# Side-chain replacements in a nanobody modelled against a phage connector protein

The starting design was a 115-residue nanobody set against a largely helical surface of a phage gp6-like head-tail connector protein from Hyphomicrobiales. All structures and binding effects described here were computed, and none was measured.

Target sequence: MALSLDDLKAHANITGDADDAVLARLLAAATKHVERVLGFPLDDTDELPEGAPADLEQAVYLLAAHWFENRETALVGLTTQPLPFGVADILAEHRRYTFG

Starting nanobody sequence: QVQLQESGGGLVQAGGSLRLSCAASGSINDDMVMTWYRQAPGKQREWVATMDSSGRAYYASSVEGRFTLSRDNAKNTVYLQMNSLKPEDTAVYYCNLGDFIIEYWGQGTQVTVSS

A model of the two together, with the target as the first chain:
């Protein structure tokens, strides 16, 4: 299943359309961030011949939801925080060339 | 610095189609997304659709199924194909390119849908 705004909203328990522009931008940003950590795009058919697996999609939604909840605090400009714990674990399992 | 130029607006009858273009020039990074907004007189600016640098697109529910984003990477241009237009689609359409730190706006292009 491709990433979708409706699925992000369901994940974050958001109803209504008031925040759709922000959520779409956050979903795009979270996707790019995950791809930078992984080292390849989520639509890369060589790395992911069956498409993005559900846990990678979940990592994107968790990150986007995390940024959404933090966008309304005085600390948004100070968010140098590490990835949410569950996201870091998911990404560690999918990194292209890392064995530890 | 980035400069945005919208084009393709005009007058069209209900049920018709228009194709808007947003051409970007300058330094663009992979974090930036292209977003279309619209604003009718006396109303708040409304989100229409967003496309990231990889071509993933998201749409407001009011336009999903009727509007389609596409892009031409060689021209740094995003297109908004608007089909099955309704009078309530009448607005000035603005393109926006940005990330969470900086964003750029075009001057807007008028779309008018007559009944």
């Amino acid at each position: 299943m491709a990433l979708s705004l409706d699925d992000l909203k369901a994940h974050a328990n958001i109803t209504g359309d008031a925040d759709d522009a922000v959520l779409a931008r956050l979903l795009a940003a979270a996707t790019k961030h995950v791809e930078r950590v992984l080292g390849f795009p989520l639509d890369d058919t060589d790395e992911l011949p069956e498409g993005a697996p559900a846990d990678l999609e979940q990592a994107v939604y968790l990150l986007a939801a995390h940024w959404f909840e933090n966008r309304e605090t005085a600390l948004v400009g100070l968010t140098t925080q590490p990835l949410p714990f569950g996201v870091a674990d998911i990404l560690a399992e999918h990194r292209r060339y890392t064995f530890g | 610095q980035v400069q945005l130029q919208e084009s393709g607006g005009g007058l069209v009858q209900a049920g018709g189609s228009l194709r808007l273009s947003c051409a970007a020039s300058g330094s663009i990074n992979d974090d930036m997304v292209m977003t279309w907004y619209r604003q009718a007189p006396g109303k708040q600016r409304e989100w229409v659709a967003t496309m990231d640098s990889s071509g993933r697109a998201y749409y407001a529910s009011s336009v999903e199924g009727r509007f389609t984003l596409s892009r031409d990477n060689a021209k740094n241009t995003v297109y908004l194909q608007m089909n099955s237009l309704k009078p309530e689609d009448t607005a000035v359409y603005y393109c926006n390119l940005g990330d969470f730190i900086i964003e750029y706006w075009g001057q807007g292009t008028q779309v008018t849908v007559s009944s």

Residues are numbered sequentially along each chain, without an antibody numbering scheme. In CDR1, Asp31 formed a salt bridge with the target's Arg36. In CDR2, Ser53 and Ser54 hydrogen-bonded to target Lys32, Arg56 paired with target Glu35, and Tyr58 rested on target Leu27. CDR3 gathered around target Arg25, while framework Trp47 covered the target's Leu5, Asp20, Ala21 and Ala24. Each step altered the nanobody and was compared with the baseline, the best design up to that point.

Step 1. Ser53Arg was predicted to weaken binding. This CDR2 serine had hydrogen-bonded to the target's Lys32, and the variant could not be placed reliably on the target. A long, positive side chain probably sat badly beside the positive lysine.

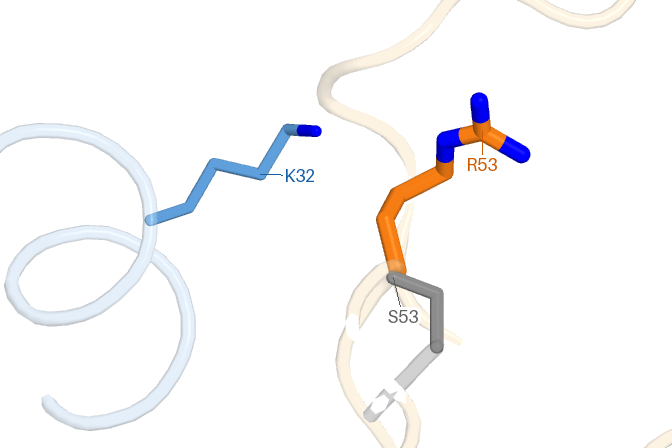
Ser53Arg near target Lys32, with the old side chain gray, the new one orange and target residues blue. These views use one predicted model apiece and draw its polar contacts as dashes; the text follows the consensus of the predictions, so the two can differ.

Step 2. Asp31Ala gave a poorer predicted binder. No dependable binding arrangement emerged without the CDR1 aspartate that had paired with the target's Arg36. Alanine presumably offered neither an opposite charge nor enough surface to compensate.

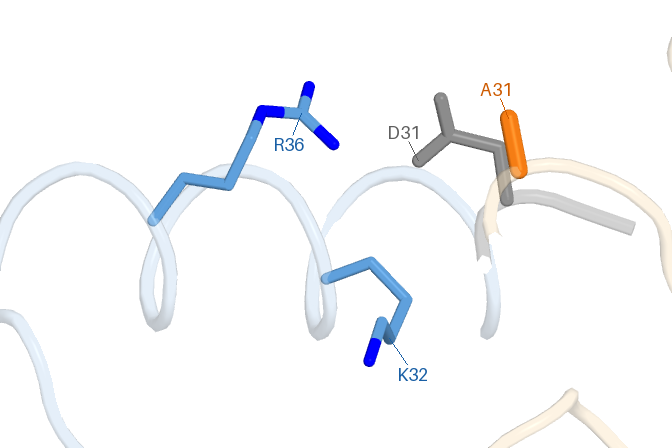
Asp31Ala with target Lys32 and Arg36.

Step 3. With Asp30Gln/Asn96Leu/Asp99Pro, predicted affinity was much lower. Asp30 in CDR1 had only grazed the target, but CDR3's Asn96 and the backbone of Asp99 had hydrogen-bonded to target Arg25. Leucine lacks a polar side chain and proline restricts the backbone, so either may have disturbed that arrangement. The variant's position was uncertain, and no single replacement could be blamed.

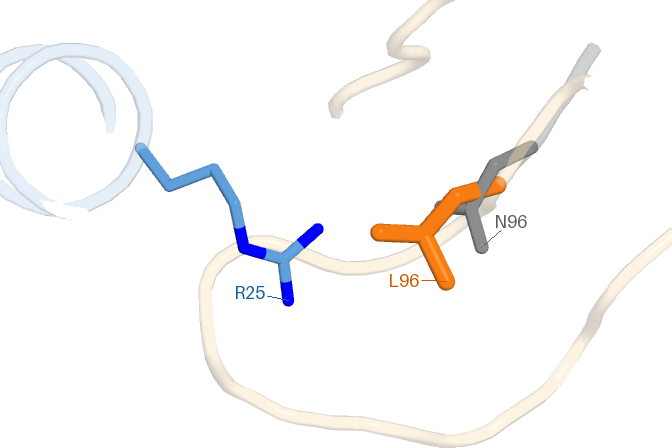
Asn96Leu beside target Arg25.

Step 4. Arg56Gln made the modelled interaction far weaker. The CDR2 arginine had lain along the target's Thr31 and formed a salt bridge with its Glu35. Glutamine, shorter and neutral, left no convincing complex, suggesting that reach and positive charge mattered here.

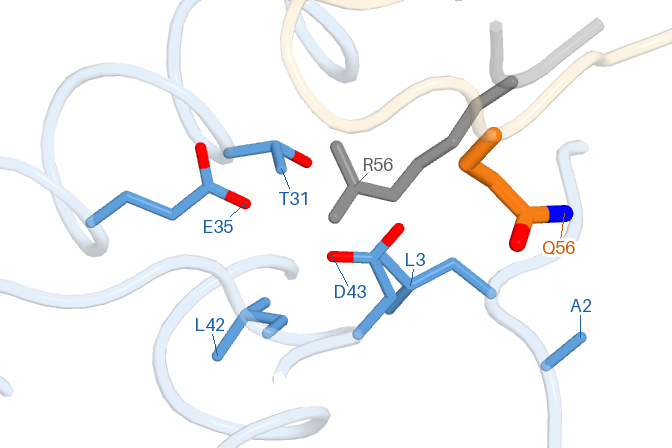
Arg56Gln with target residues including Thr31, Glu35 and Asp43.

Step 5. Asp31Met/Met32Asp/Gly98Trp was predicted to strengthen binding and became the baseline. In CDR3, Gly98 had scarcely reached the target's Arg25, whereas tryptophan lay against its Arg25, Ala29 and Leu78, plausibly filling vacant space. Neither new CDR1 residue held a lasting contact, and position 31 gave up its salt bridge. The binder's Val33 and Thr50 settled onto target Ala28 and Ala24, respectively, while Ser54 and Asn96 lost their hydrogen bonds. The gain belonged to the set as a whole.

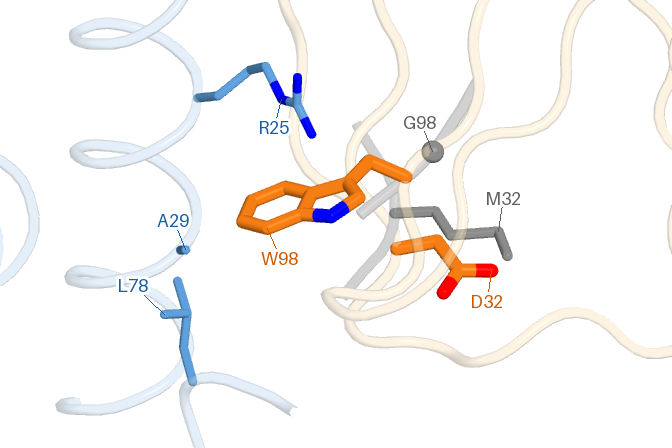
Gly98Trp and Met32Asp, with target Arg25, Ala29 and Leu78.

Step 6. Asp52Gly left predicted affinity about the same, and the baseline stood. The CDR2 aspartate had rested against the target's Ala28, which glycine only brushed. That contact apparently contributed little.

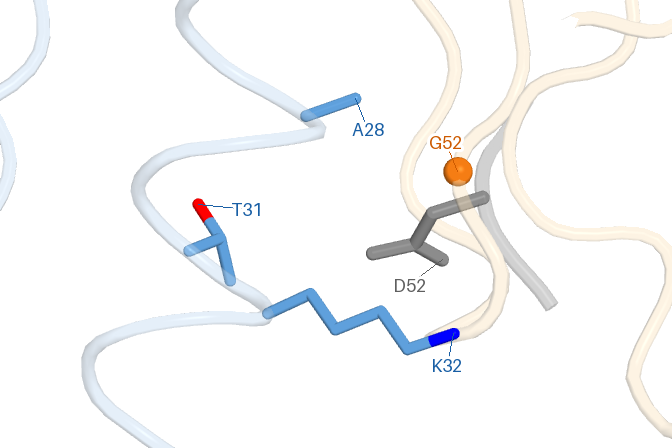
Asp52Gly with target Ala28, Thr31 and Lys32.

Step 7. Val33Trp produced a much poorer predicted binder. The CDR1 valine had fitted against the target's Arg25 and Ala28, and the variant found no reliable placement. So close to the helix, there was probably too little room for an indole ring.

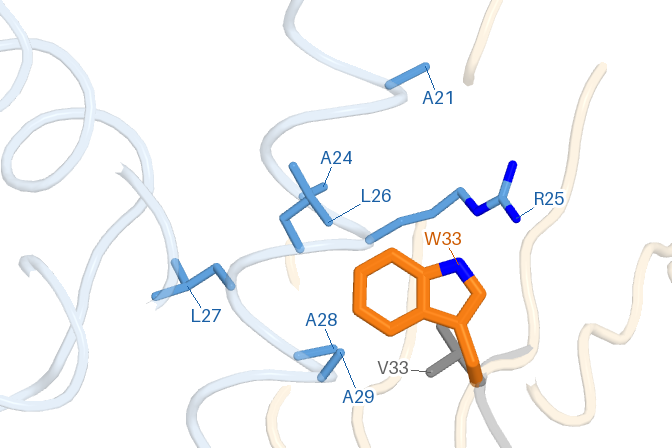
Val33Trp laid onto the earlier design's pose, with target residues including Ala24, Arg25 and Ala28.

Step 8. The modelled interaction got stronger with Phe100Leu, which was carried forward. In CDR3, phenylalanine had contacted the target's Ala29, and leucine kept that contact while also reaching Thr79. The binder's Asp30 and Asp32 gained salt bridges to target Arg36. A smaller, more flexible side chain may have let the loops seat better.

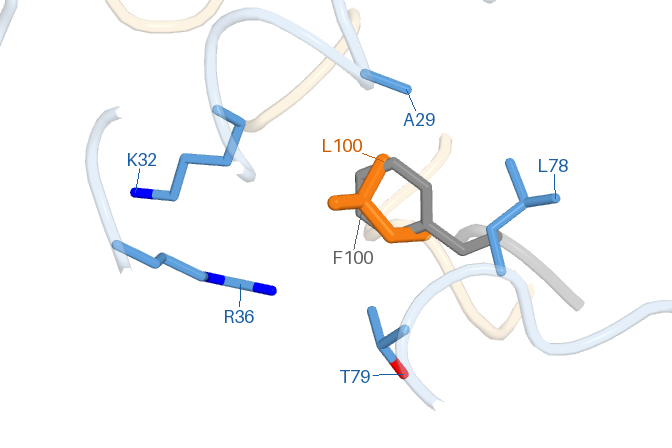
Phe100Leu with target residues including Ala29, Leu78 and Thr79.

Step 9. Predicted affinity was lower with Asp99Ser. Neither residue held a consistent target contact from this CDR3 position, so the cause was unclear. Elsewhere, the binder's Asp32 lost its hold on target Lys32 and Arg36, and Leu100 left target Ala29. New contacts from the binder's Met31 and Ser54 did not make up the difference.

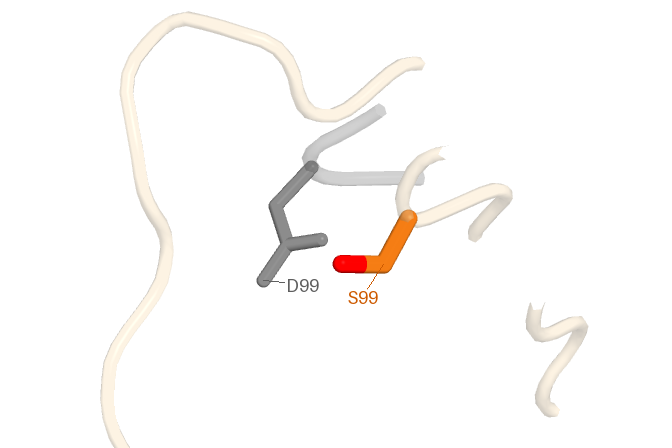
Asp99Ser, with no target residue close enough to be drawn.

Step 10. Trp98Gly/Ile101Thr was predicted to weaken binding greatly. Glycine gave up the tryptophan's contacts with the target's Arg25, Ala29 and Leu78, only skimming Arg25, while position 101 remained marginal, near target Val76. Other CDR3 residues picked up contacts, including a backbone hydrogen bond from Asp99 to target Arg25. The missing ring was the likelier cause, though this pair could not isolate it.

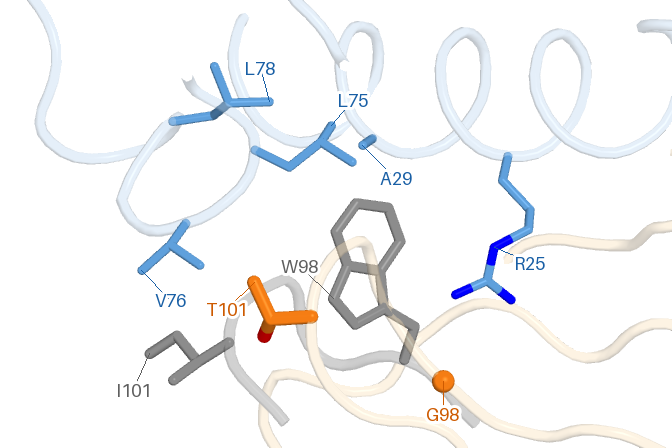
Trp98Gly and Ile101Thr, with target residues including Arg25, Val76 and Leu78.

Step 11. Asp30Glu/Thr50Ile/Ser54Gly made the modelled interaction much weaker. Asp30 had paired with the target's Arg36, Thr50 in CDR2 had rested on its Ala24, and Ser54 had been peripheral. No trustworthy complex was obtained. A longer acid, a bulkier residue against the helix or a looser loop could each have contributed.

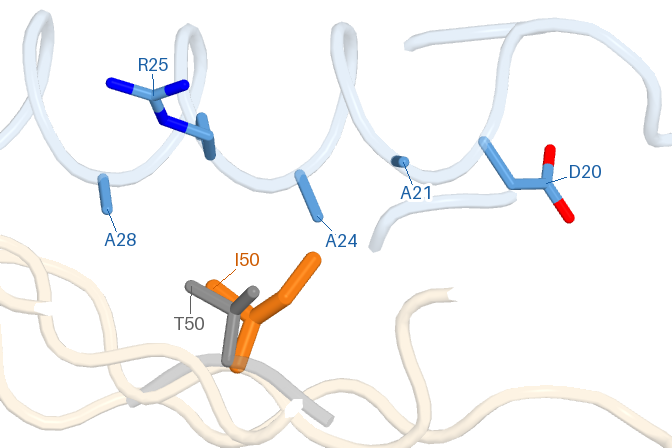
Thr50Ile laid onto the earlier design's pose, with target residues including Ala21, Ala24 and Ala28.

Step 12. Thr50Phe/Ser54Tyr/Tyr58Ser yielded a far poorer predicted binder, whose placement was unresolved. These CDR2 replacements put rings at two small positions and removed the ring that had covered the target's Ser4 and Leu27. Crowding at target Ala24 and lost packing were both plausible, but could not be separated.

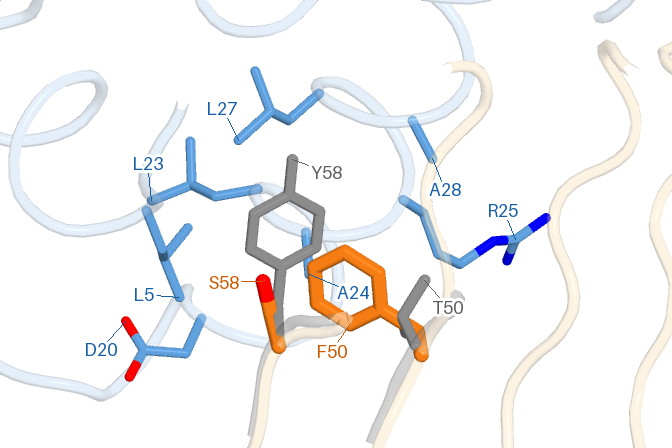
Thr50Phe and Tyr58Ser laid onto the earlier design's pose, with target residues including Ala24 and Leu27.

Step 13. Predicted affinity was higher with Ser53Thr/Glu103Asp, which became the baseline. Ser53 had by then only grazed the target's Lys32, whereas threonine hydrogen-bonded to it, as did neighbouring Ser54. In CDR3, the shorter Asp103 preserved the salt bridge to target Arg25. The binder's Met31 gained contact with target Lys32 and His33, while Asp32 lost its salt bridge. Threonine's branch may have steadied the hydroxyl, but neither replacement was tested alone.

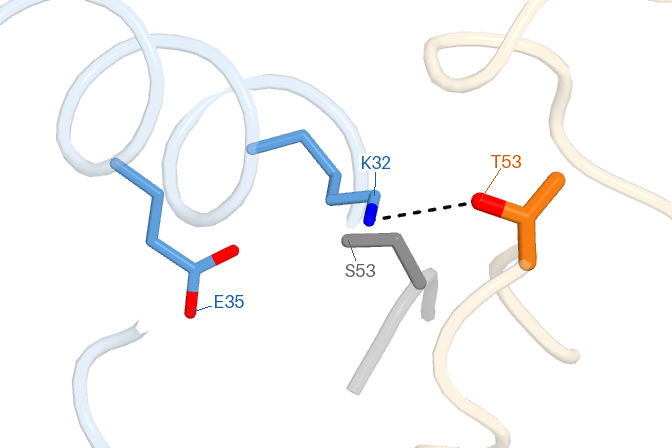
Ser53Thr with target Lys32 and Glu35.

Step 14. Met31Asp/Trp98Gly/Ile101Phe was predicted to weaken binding sharply. Asp31 restored the salt bridge to the target's Arg36, at the expense of methionine's packing across Lys32, His33 and Arg36. Gly98 offered a backbone hydrogen bond to target Arg25 in place of the ring's broad contact, and Phe101 hardly met the target. The polar gains apparently could not replace the lost packing.

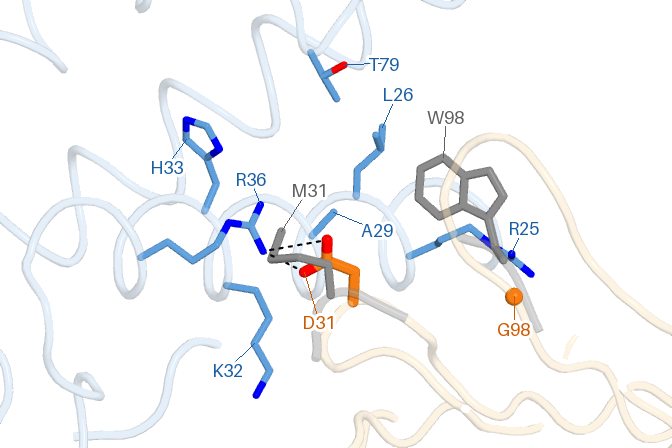
Met31Asp and Trp98Gly, with target residues including Arg25, His33 and Arg36.

Step 15. With Leu100Gln, the modelled interaction was essentially unchanged, so leucine stayed. Leucine's contacts had become light, and glutamine lay against the target's Thr79 and hydrogen-bonded to it. However, the binder's Trp98 lost target Leu78, and Arg56 came near the like-charged target Lys32. Gains and losses seemed to cancel.

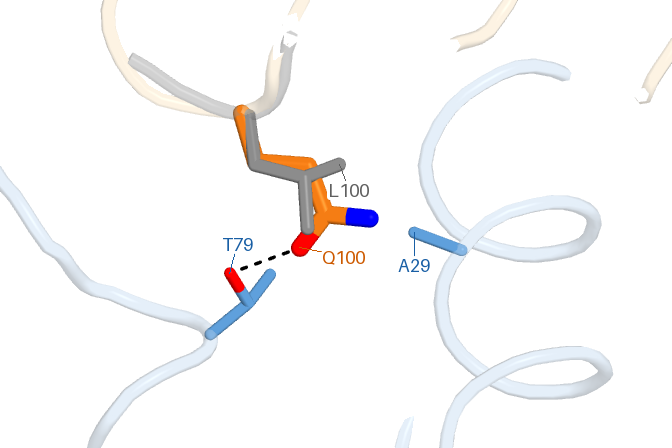
Leu100Gln with target Ala29 and Thr79.

Step 16. Asp52Glu/Thr53Arg brought much lower predicted affinity. Asp52 had rested against the target's Lys32, whereas Glu52 touched its Ala28 and approached its negative Glu35. Arg53 sat near the positive target Lys32, and the hydrogen bonds from positions 53 and 54 disappeared. Repulsion was a likely explanation, consistent with step 1.

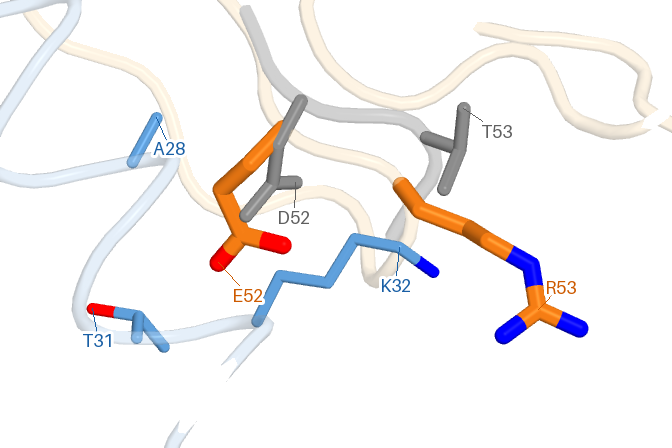
Asp52Glu and Thr53Arg, with target Ala28, Thr31 and Lys32.

Step 17. Trp98Gly made a far poorer predicted binder. The ring had covered the target's Arg25, Leu26 and Leu78, and without it the nanobody could not be positioned with confidence. This single replacement isolated the tryptophan's importance, supporting the readings of steps 10 and 14.

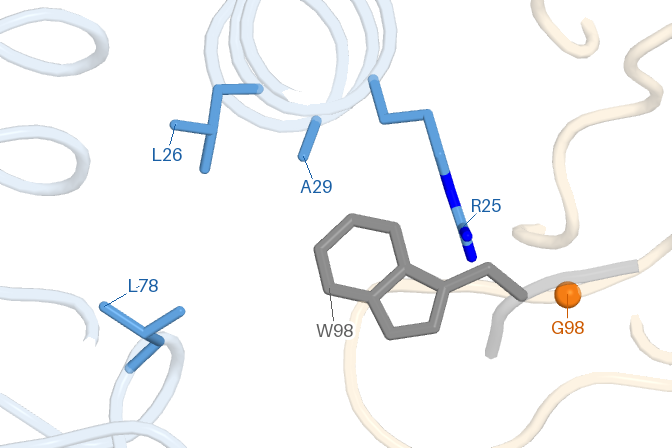
Trp98Gly with target Arg25, Leu26, Ala29 and Leu78.

Step 18. The modelled interaction got much weaker with Asp52Leu/Arg56Asp/Ile101Val. Leu52 exchanged the target's Lys32 for its Met1 and Ala28, Asp56 lost the arginine's hold on target Thr31 and Glu35, and Val101 made no lasting contact. Hydrogen bonds to target Lys32 shifted from Thr53 and Ser54 to the CDR1 backbone. Given step 4, losing the arginine was the leading suspect.

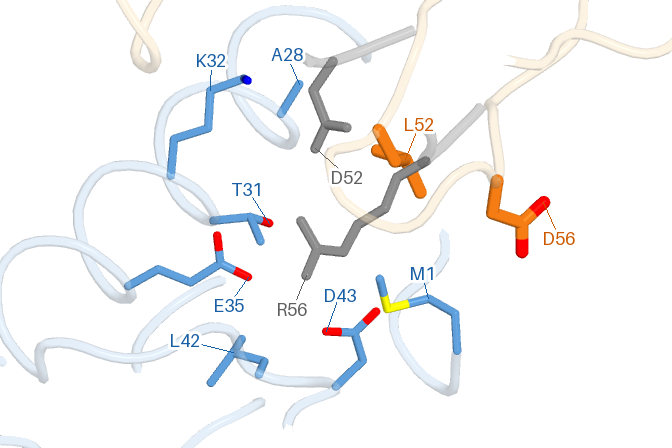
Arg56Asp and Asp52Leu, with target residues including Thr31, Lys32 and Glu35.

The best design came from step 13 and carried Asp31Met/Met32Asp/Ser53Thr/Gly98Trp/Phe100Leu/Glu103Asp. It was a far better predicted binder than the start, although its interface was modelled with only moderate confidence.

Final nanobody sequence: QVQLQESGGGLVQAGGSLRLSCAASGSINDMDVMTWYRQAPGKQREWVATMDTSGRAYYASSVEGRFTLSRDNAKNTVYLQMNSLKPEDTAVYYCNLWDLIIDYWGQGTQVTVSS

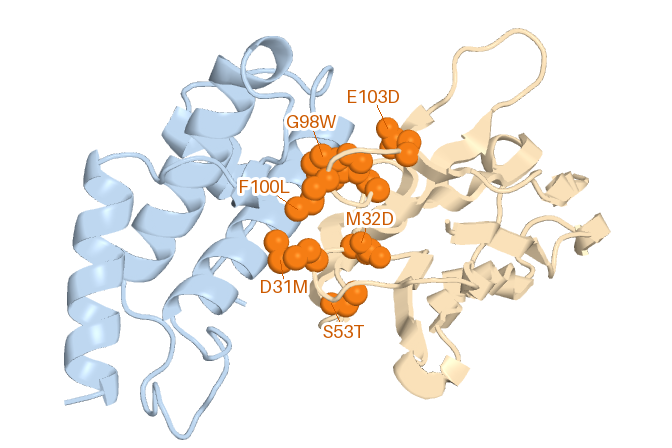
The final complex, with the target pale blue, the binder pale orange and side chains that differ from the start as orange spheres.

For this target, the predictions favored a large aromatic at binder position 98 over the target's Arg25, Leu26 and Leu78, and arginine at 56 facing its Glu35. Compact residues at 33 and 50 suited the helix around target Ala24 and Ala28, with the binder's Trp47 and Tyr58 covering adjacent surface, though Trp47 was never varied. The target's positive residues were met by acids at binder positions 30 and 103, for Arg36 and Arg25, and small hydroxyl side chains at 53 and 54, for Lys32, with the binder's Met31 lying alongside. Position 100 did better with leucine than phenylalanine and accepted glutamine, while 52 tolerated glycine. The predictions argued against bulk at 33 and possibly 50, arginine at 53, and removing Trp98, Arg56 or, for less clear reasons, Asp99.